The target is the phage gp6-like head-tail connector protein.

Target sequence: MNEVQILALVKARLGITTAVRDEYLAAIISGVIDELEKEKGIVLNANNAHHLMFVVDYATWRYQSRDSDGAMPRHLQYRLRNLIISAGGGATSDL

Starting minibinder: SEEEKEEMYKEIFEGFGGNEENMVNFLRQLKELHPQYAKELEPLIKALEGKDERLYIKAAKNLQRVLQGISKAYREEEEANQ

Backbone model:
């Protein structure tokens, strides 16, 4: 996955036009990618818009909930489950 | 502002390696995944294929709207299915 590409899309999604939060957003994006690839075993494809948009939306949620312990929204949980099924390489199928 | 929208598009475009073909591929896939945004996406695709730099602000506005709308659409589907 290309983090620069994802950062630009997250900023566009949030309406952020300055570089003030770039380092913070990049850290969130890196953490999301690591979680999906290393913990969930998902093989992310940068040329797959479905994968790219999921990472963008997940990172956006992390940013927007940064001051709370809110549970992952159900629409993201559903999309994550589908990604594990369709693009998972090392994750088990037990939920 | 107009300048902020132009910078946003430029950052997105550079994230695709400054490559119109890569960005067109992405936008076409978005159109297939989210047909409800075809009206917003087709002008962007045409502008990129024609390499028309005069559309920067319009492209940024339309792309931002699509990106925000995709997430809202998923939330609305979830709510309708509860």
């Amino acid at each position: 996955m290309n983090e620069v590409q994802i950062l630009a899309l997250v900023k566009a999604r949030l309406g952020i036009t300055t570089a003030v939060r770039d380092e913070y957003l990049a850290a969130i994006i890196s953490g999301v990618i690591d979680e999906l690839e290393k913990e969930k075993g998902i093989v992310l494809n940068a040329n797959n818009a479905h994968h790219l948009m999921f990472v963008v939306d997940y990172a956006t949620w992390r940013y927007q909930s940064r001051d709370s312990d809110g549970a992952m929204p159900r629409h993201l949980q559903y999309r994550l489950r589908n990604l594990i099924i369709s693009a998972g390489g090392g994750a088990t199928s037990d939920l | 502002s107009e300048e902020e929208k132009e910078e946003m598009y430029k950052e997105i475009f550079e994230g695709f390696g400054g490559n119109e073909e890569n960005m067109v591929n992405f936008l076409r896939q978005l159109k297939e995944l989210h047909p409800q945004y075809a009206k917003e996406l087709e002008p962007l695709i045409k502008a990129l294929e024609g390499k028309d730099e005069r559309l920067y602000i319009k492209a940024a506005k339309n792309l931002q709207r699509v990106l925000q709308g995709i997430s809202k659409a998923y939330r609305e589907e979830e709510e309708a299915n509860q």

Every structure and binding effect here comes from computation rather than measurement.

## Step 1: Q29M

The binder's Q29, on helix 2, hydrogen-bonds to the backbone of target N47 and A49. Is Q29M an improvement or a regression over the starting design, our first reference?

A large regression in predicted binding. Methionine touches both residues, but its side chain cannot make those hydrogen bonds, which probably explains the loss.

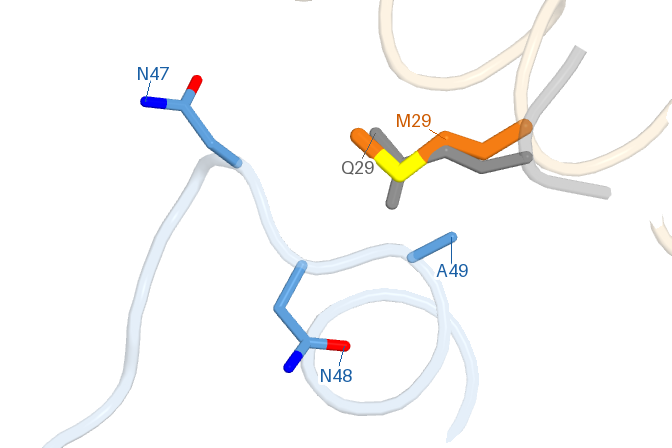
Q29M beside target N47, N48 and A49, with the old side chain gray, the new one orange and target residues blue. Throughout, dashed lines are the polar contacts of just the one model drawn; the text follows the consensus of the predictions, so the two can differ.

## Step 2: E4H and I12L

On binder helix 1, E4 rests against target T17, and I12 against target A8, L9 and A12. Do E4H and I12L cost us any binding?

No, predicted binding improves, and this variant becomes the reference. H4 only grazes T17, while L12 keeps isoleucine's partners and binder F16 now reaches target L9. Leucine may fit this nonpolar patch better, though neither mutation can take the credit alone.

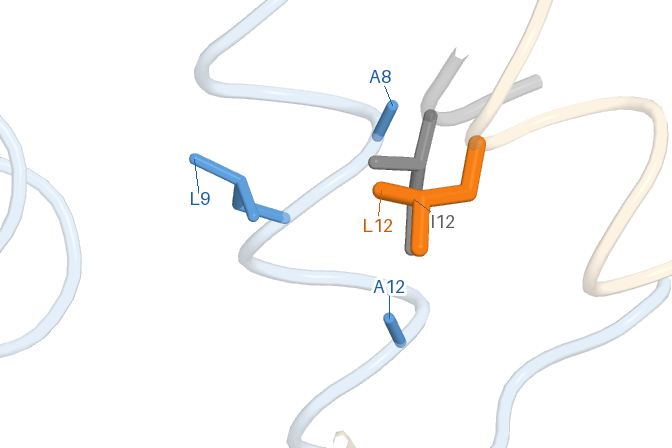
I12L with target A8, L9 and A12.

## Step 3: L67G

L67, on binder helix 4, nestles against target A12, R13 and M53. How would L67G change engagement?

It sharply weakens predicted engagement, leaving no reliable binding pose. Glycine probably empties a central hydrophobic site and loosens the helix.

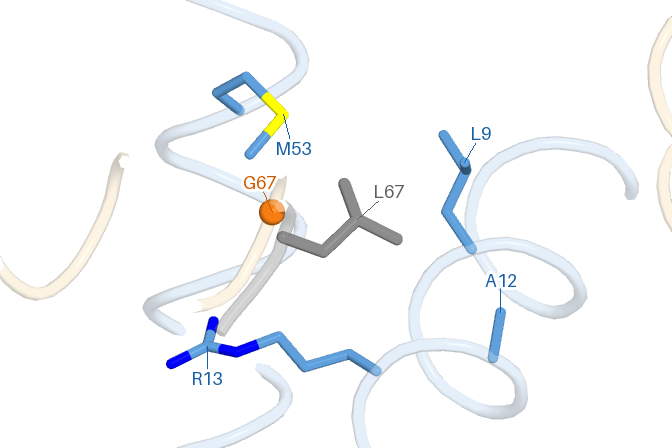
L67G with target L9, A12, R13 and M53.

## Step 4: L30Y

The binder's L30 meets target M53 from helix 2. Does L30Y improve on the reference or fall behind it?

It falls far behind in modelled binding, and the binder's placement becomes uncertain. Tyrosine may be too bulky or polar for this spot.

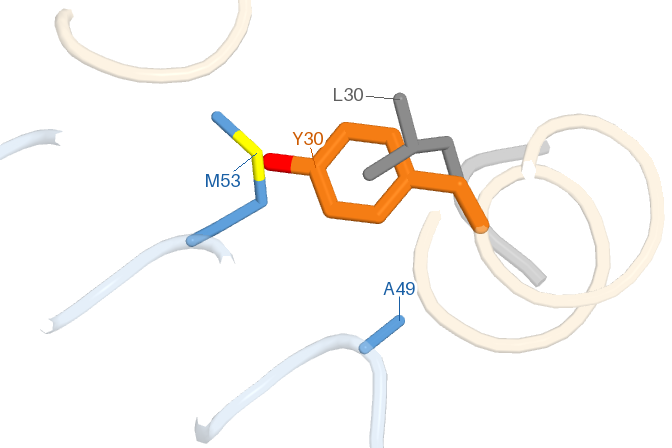
L30Y beside target A49 and M53.

## Step 5: E7H and Y74A

Binder E7, on helix 1, just brushes target T17, while Y74, on helix 4, lies against target H75 and R79. Is there a price for E7H with Y74A?

Yes, predicted binding drops. H7 stays peripheral, and A74 keeps only R79. Losing the ring's broad surface is a plausible cause, although the mutations are not tested separately.

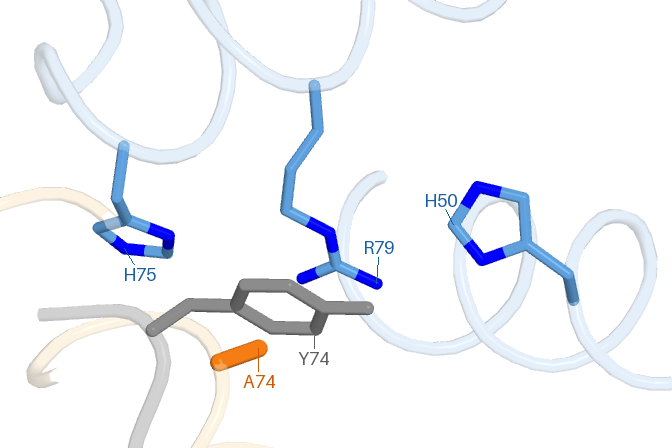
Y74A with target H50, H75 and R79.

## Step 6: Q29N and R75F

Binder Q29 bonds to the target backbone at N47 and A49, and R75, on helix 4, touches target H75. What do Q29N and R75F do to engagement?

They are predicted to weaken it greatly, and no dependable pose emerges. Asparagine keeps the amide but may be too short to reach the backbone. R75F could also contribute.

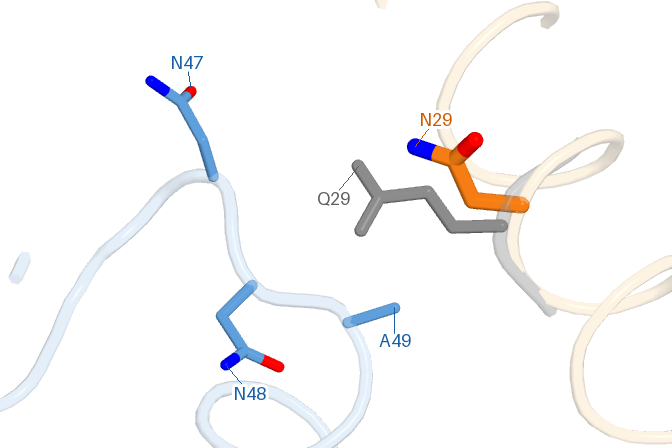
Q29N near target N47, N48 and A49.

## Step 7: F26Y and L67E

F26, on binder helix 2, sits among target L9, A49, L52 and M53, while binder L67 contacts target A12, R13 and M53. Is F26Y with L67E an advance or a setback?

A severe setback for predicted binding, with no trustworthy pose. Both mutations bring polar groups to a largely hydrophobic surface, where shedding their water is probably costly.

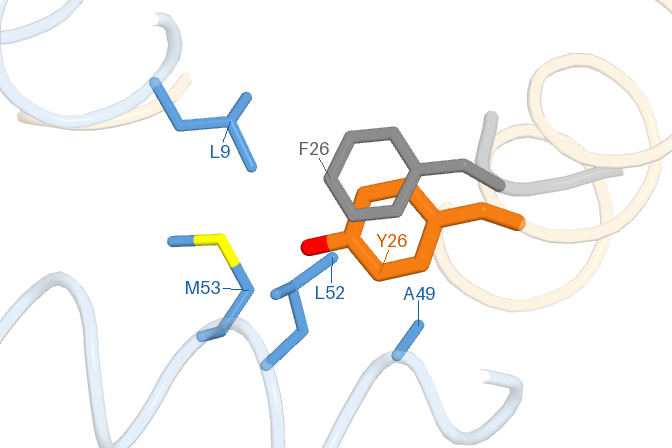
F26Y, laid onto the reference pose, with target L9, A49, L52 and M53.

## Step 8: Q64M

Q64, on binder helix 4, leans on target A12 and R13. Does Q64M sacrifice any binding?

Yes, the predicted loss is large. Methionine makes only a glancing contact with A12. Glutamine's amide may suit the target backbone here, to which it hydrogen-bonds in the starting design.

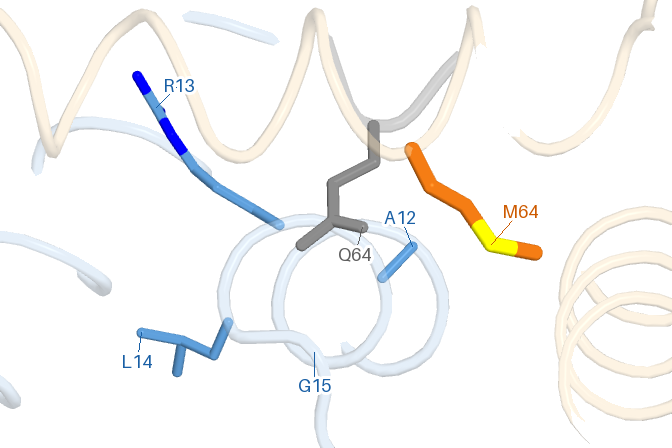
Q64M with target A12, R13, L14 and G15.

## Step 9: E78R

Near the end of binder helix 4, E78 touches target R74 and H75. How does engagement respond to E78R?

Computed engagement weakens sharply. The new arginine contacts target H75 and Y78 but not R74, whose positive charge may repel it.

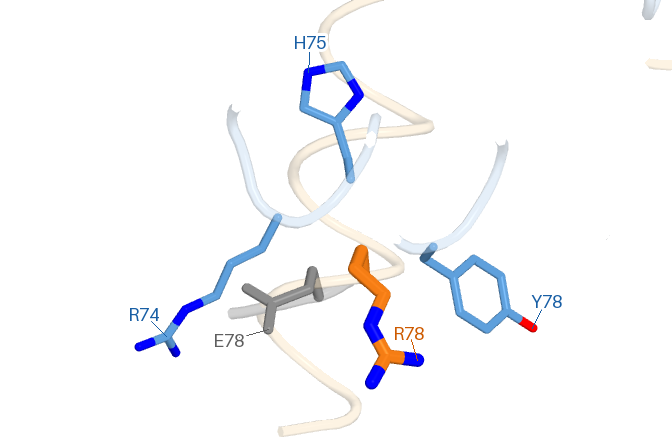
E78R with target R74, H75 and Y78.

## Step 10: L12F

The binder's L12 covers target A8, L9 and A12. Is L12F better or worse than the reference?

Worse in predicted binding. Phenylalanine keeps only A8, and binder F16 loses target L9. Some contacts appear elsewhere, but the ring seems too large to sit as leucine does.

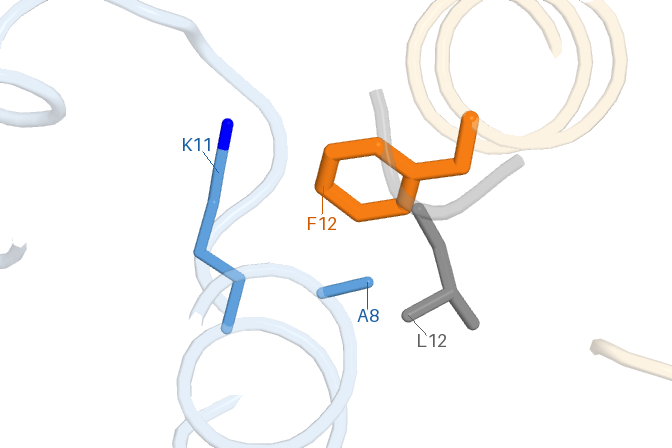
L12F with target A8 and K11, the old binder laid onto the new pose.

## Step 11: E11I and F26L

E11, on binder helix 1, forms a salt bridge with target K11, and binder F26 contacts target L9, A49, L52 and M53. Do E11I and F26L cost us anything?

Yes, modelled binding declines. I11 finds no lasting partner, and L26 gives up L9 and M53 while picking up target N47. The missing charge, the shorter hydrophobic reach or both could be responsible.

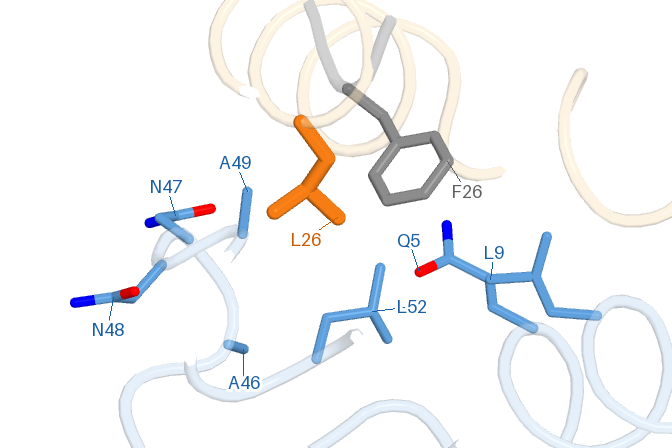
F26L amid target residues including L9, N47, A49 and L52.

## Step 12: E11Y and R75S

Binder E11 pairs with target K11, and binder R75 rests on target H75. How would E11Y with R75S affect engagement?

The pair weakens predicted engagement. Y11 touches target T17 instead of K11, while S75 still reaches H75. The lost salt bridge is again a suspect, though it is not isolated.

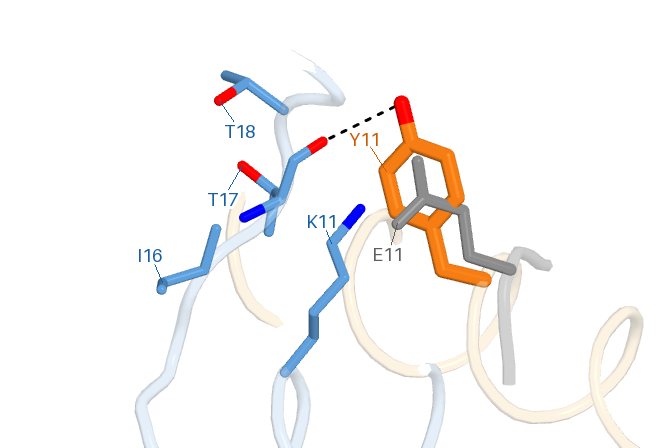
E11Y with target K11, I16, T17 and T18.

## Step 13: Q29L

The amide of binder Q29 holds the backbone of target N47 and A49. Is Q29L an improvement or a regression?

A large predicted regression, with the binding pose left uncertain. Like methionine, leucine has no polar group to offer the backbone, which again suggests that those hydrogen bonds matter.

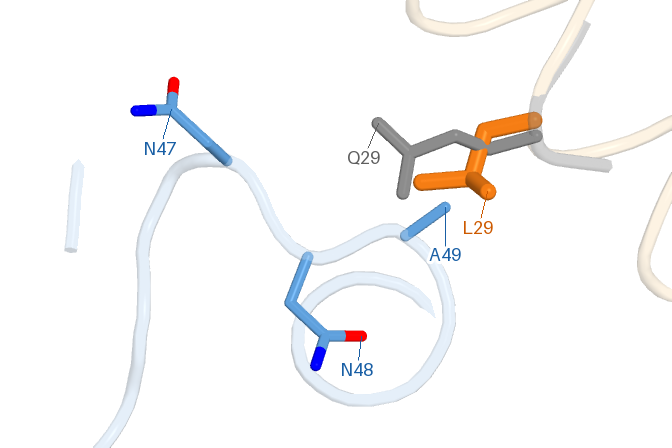
Q29L, laid onto the reference pose, near target N47, N48 and A49.

## Step 14: Y74F

Binder Y74 lies against target H75 and R79. Does removing its hydroxyl through Y74F cost any binding?

Yes, predicted binding falls steeply. The ring keeps R79 but trades H75 for target H50 and M53, while binder L30 loses M53. The more hydrophobic ring may disturb the packing, though the contacts don't explain why this fares worse than the variant carrying Y74A.

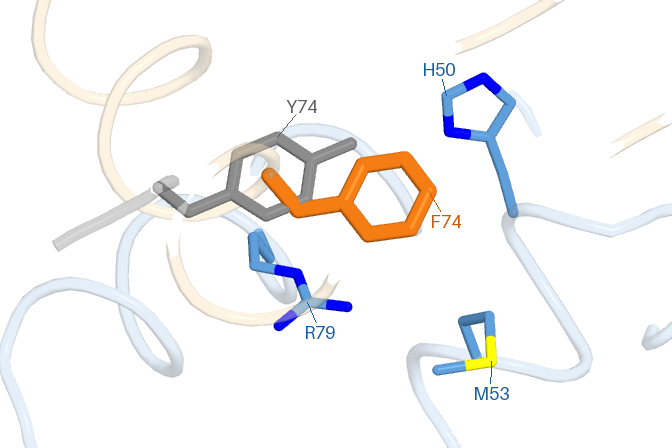
Y74F with target H50, M53 and R79, the old binder laid onto the new pose.

## Step 15: L67E and Q68Y

Binder L67 contacts target A12, R13 and M53, and its neighbor Q68 hydrogen-bonds to the R13 backbone. What happens to engagement with L67E and Q68Y?

It is predicted to be far weaker, and the binder cannot be placed reliably. Glutamate probably puts a charge into a hydrophobic site, while tyrosine may forfeit the backbone bond.

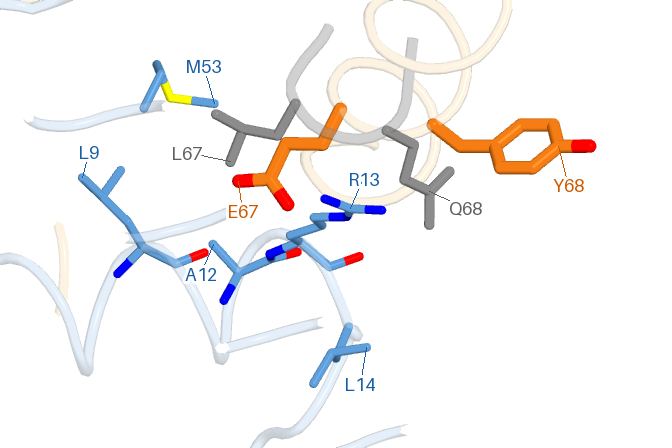
L67E and Q68Y, laid onto the reference pose, with target L9, A12, R13, L14 and M53.

## Step 16: A60I

A60, on binder helix 4, has no consistent contact with the target. Is A60I a gain or a loss against the reference?

A gain in predicted binding, making this the new reference. I60 also stays clear of the target, although binder M8 now touches target T17. The contacts offer little explanation, but isoleucine might firm up the binder's own packing.

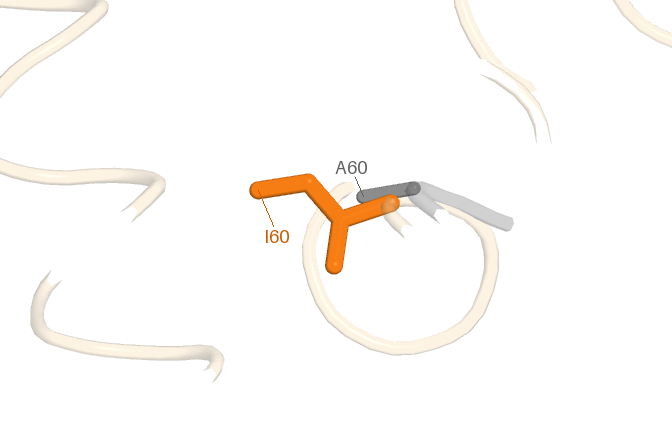
A60I, with no target residue close enough to draw.

## Step 17: Q29M on the updated reference

Binder Q29 still bonds to the backbone of target N47 and A49. Does Q29M carry a cost in this background?

Yes, a large one in predicted binding. Methionine again touches both residues without hydrogen bonding. The pose also shifts, and binder E11 loses its salt bridge to target K11, suggesting that Q29 helps position the whole binder.

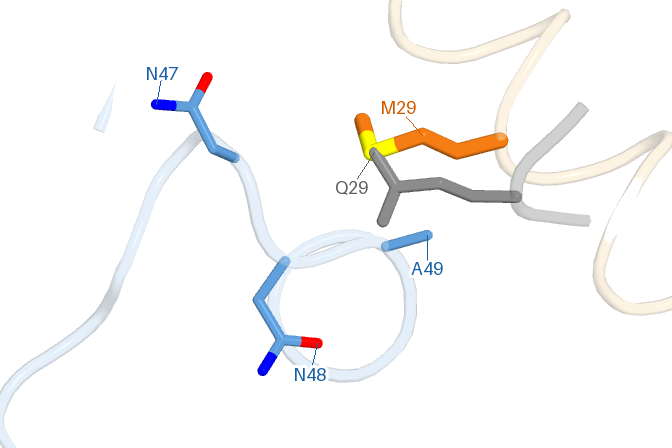
Q29M beside target N47, N48 and A49.

## Step 18: E78F

In this reference, binder E78 touches target R74 and H75 and forms a salt bridge with R74. How would E78F change engagement?

It strengthens predicted engagement, and the mutation is kept. Phenylalanine gives up the salt bridge but retains both neighbors and adds target Y78. Broader aromatic packing probably outweighs the lost charge pair.

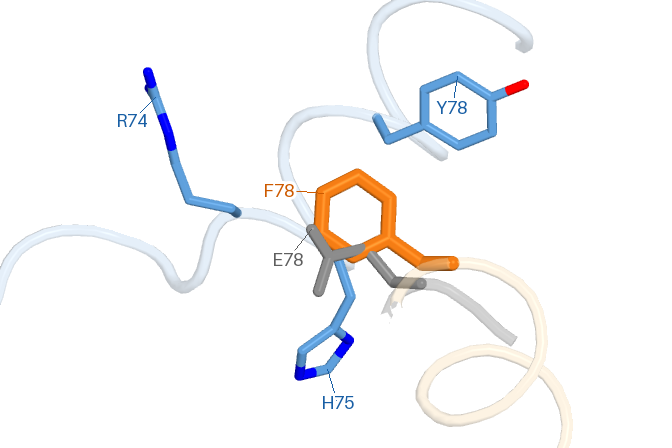
E78F with target R74, H75 and Y78.

## What this target wants

The best design carries E4H, I12L, A60I and E78F, and is predicted to bind far better than the start.

Final sequence: SEEHKEEMYKELFEGFGGNEENMVNFLRQLKELHPQYAKELEPLIKALEGKDERLYIKAIKNLQRVLQGISKAYREEFEANQ

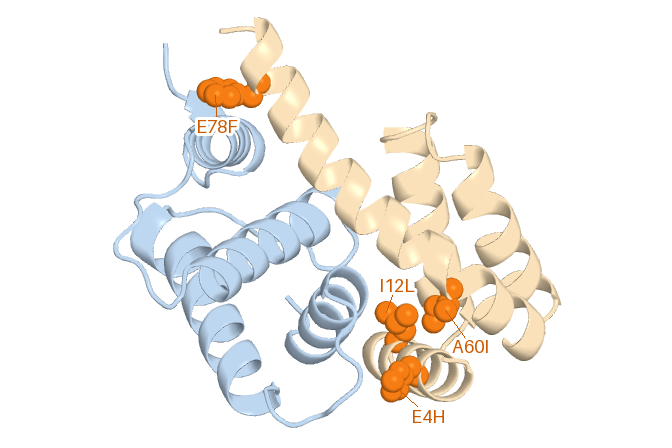
The final complex, with the target pale blue, the binder pale orange and side chains that differ from the start as orange spheres.

The predictions favor a closely fitted hydrophobic center, with binder L12, F16, F26, L30 and L67 covering the target surface around L9, A12, A49 and M53. Larger rings at binder positions 12 and 30 fare poorly, as do glycine at 67 and both variants with glutamate there.

Around that center, they favor precise polar contacts. Binder Q29 is the clearest case, apparently needing both its amide and its length to reach the target backbone. Q64 is also worth keeping. The case for Q68, and for E11 opposite target K11, rests on paired mutations, as does that for F26.

Toward the end of binder helix 4, the predictions favor aromatics: tyrosine specifically at 74, and phenylalanine at 78 against target R74, H75 and Y78, where arginine is best avoided. Away from the interface they prefer isoleucine to alanine at binder position 60, so residues without a target contact deserve attention too.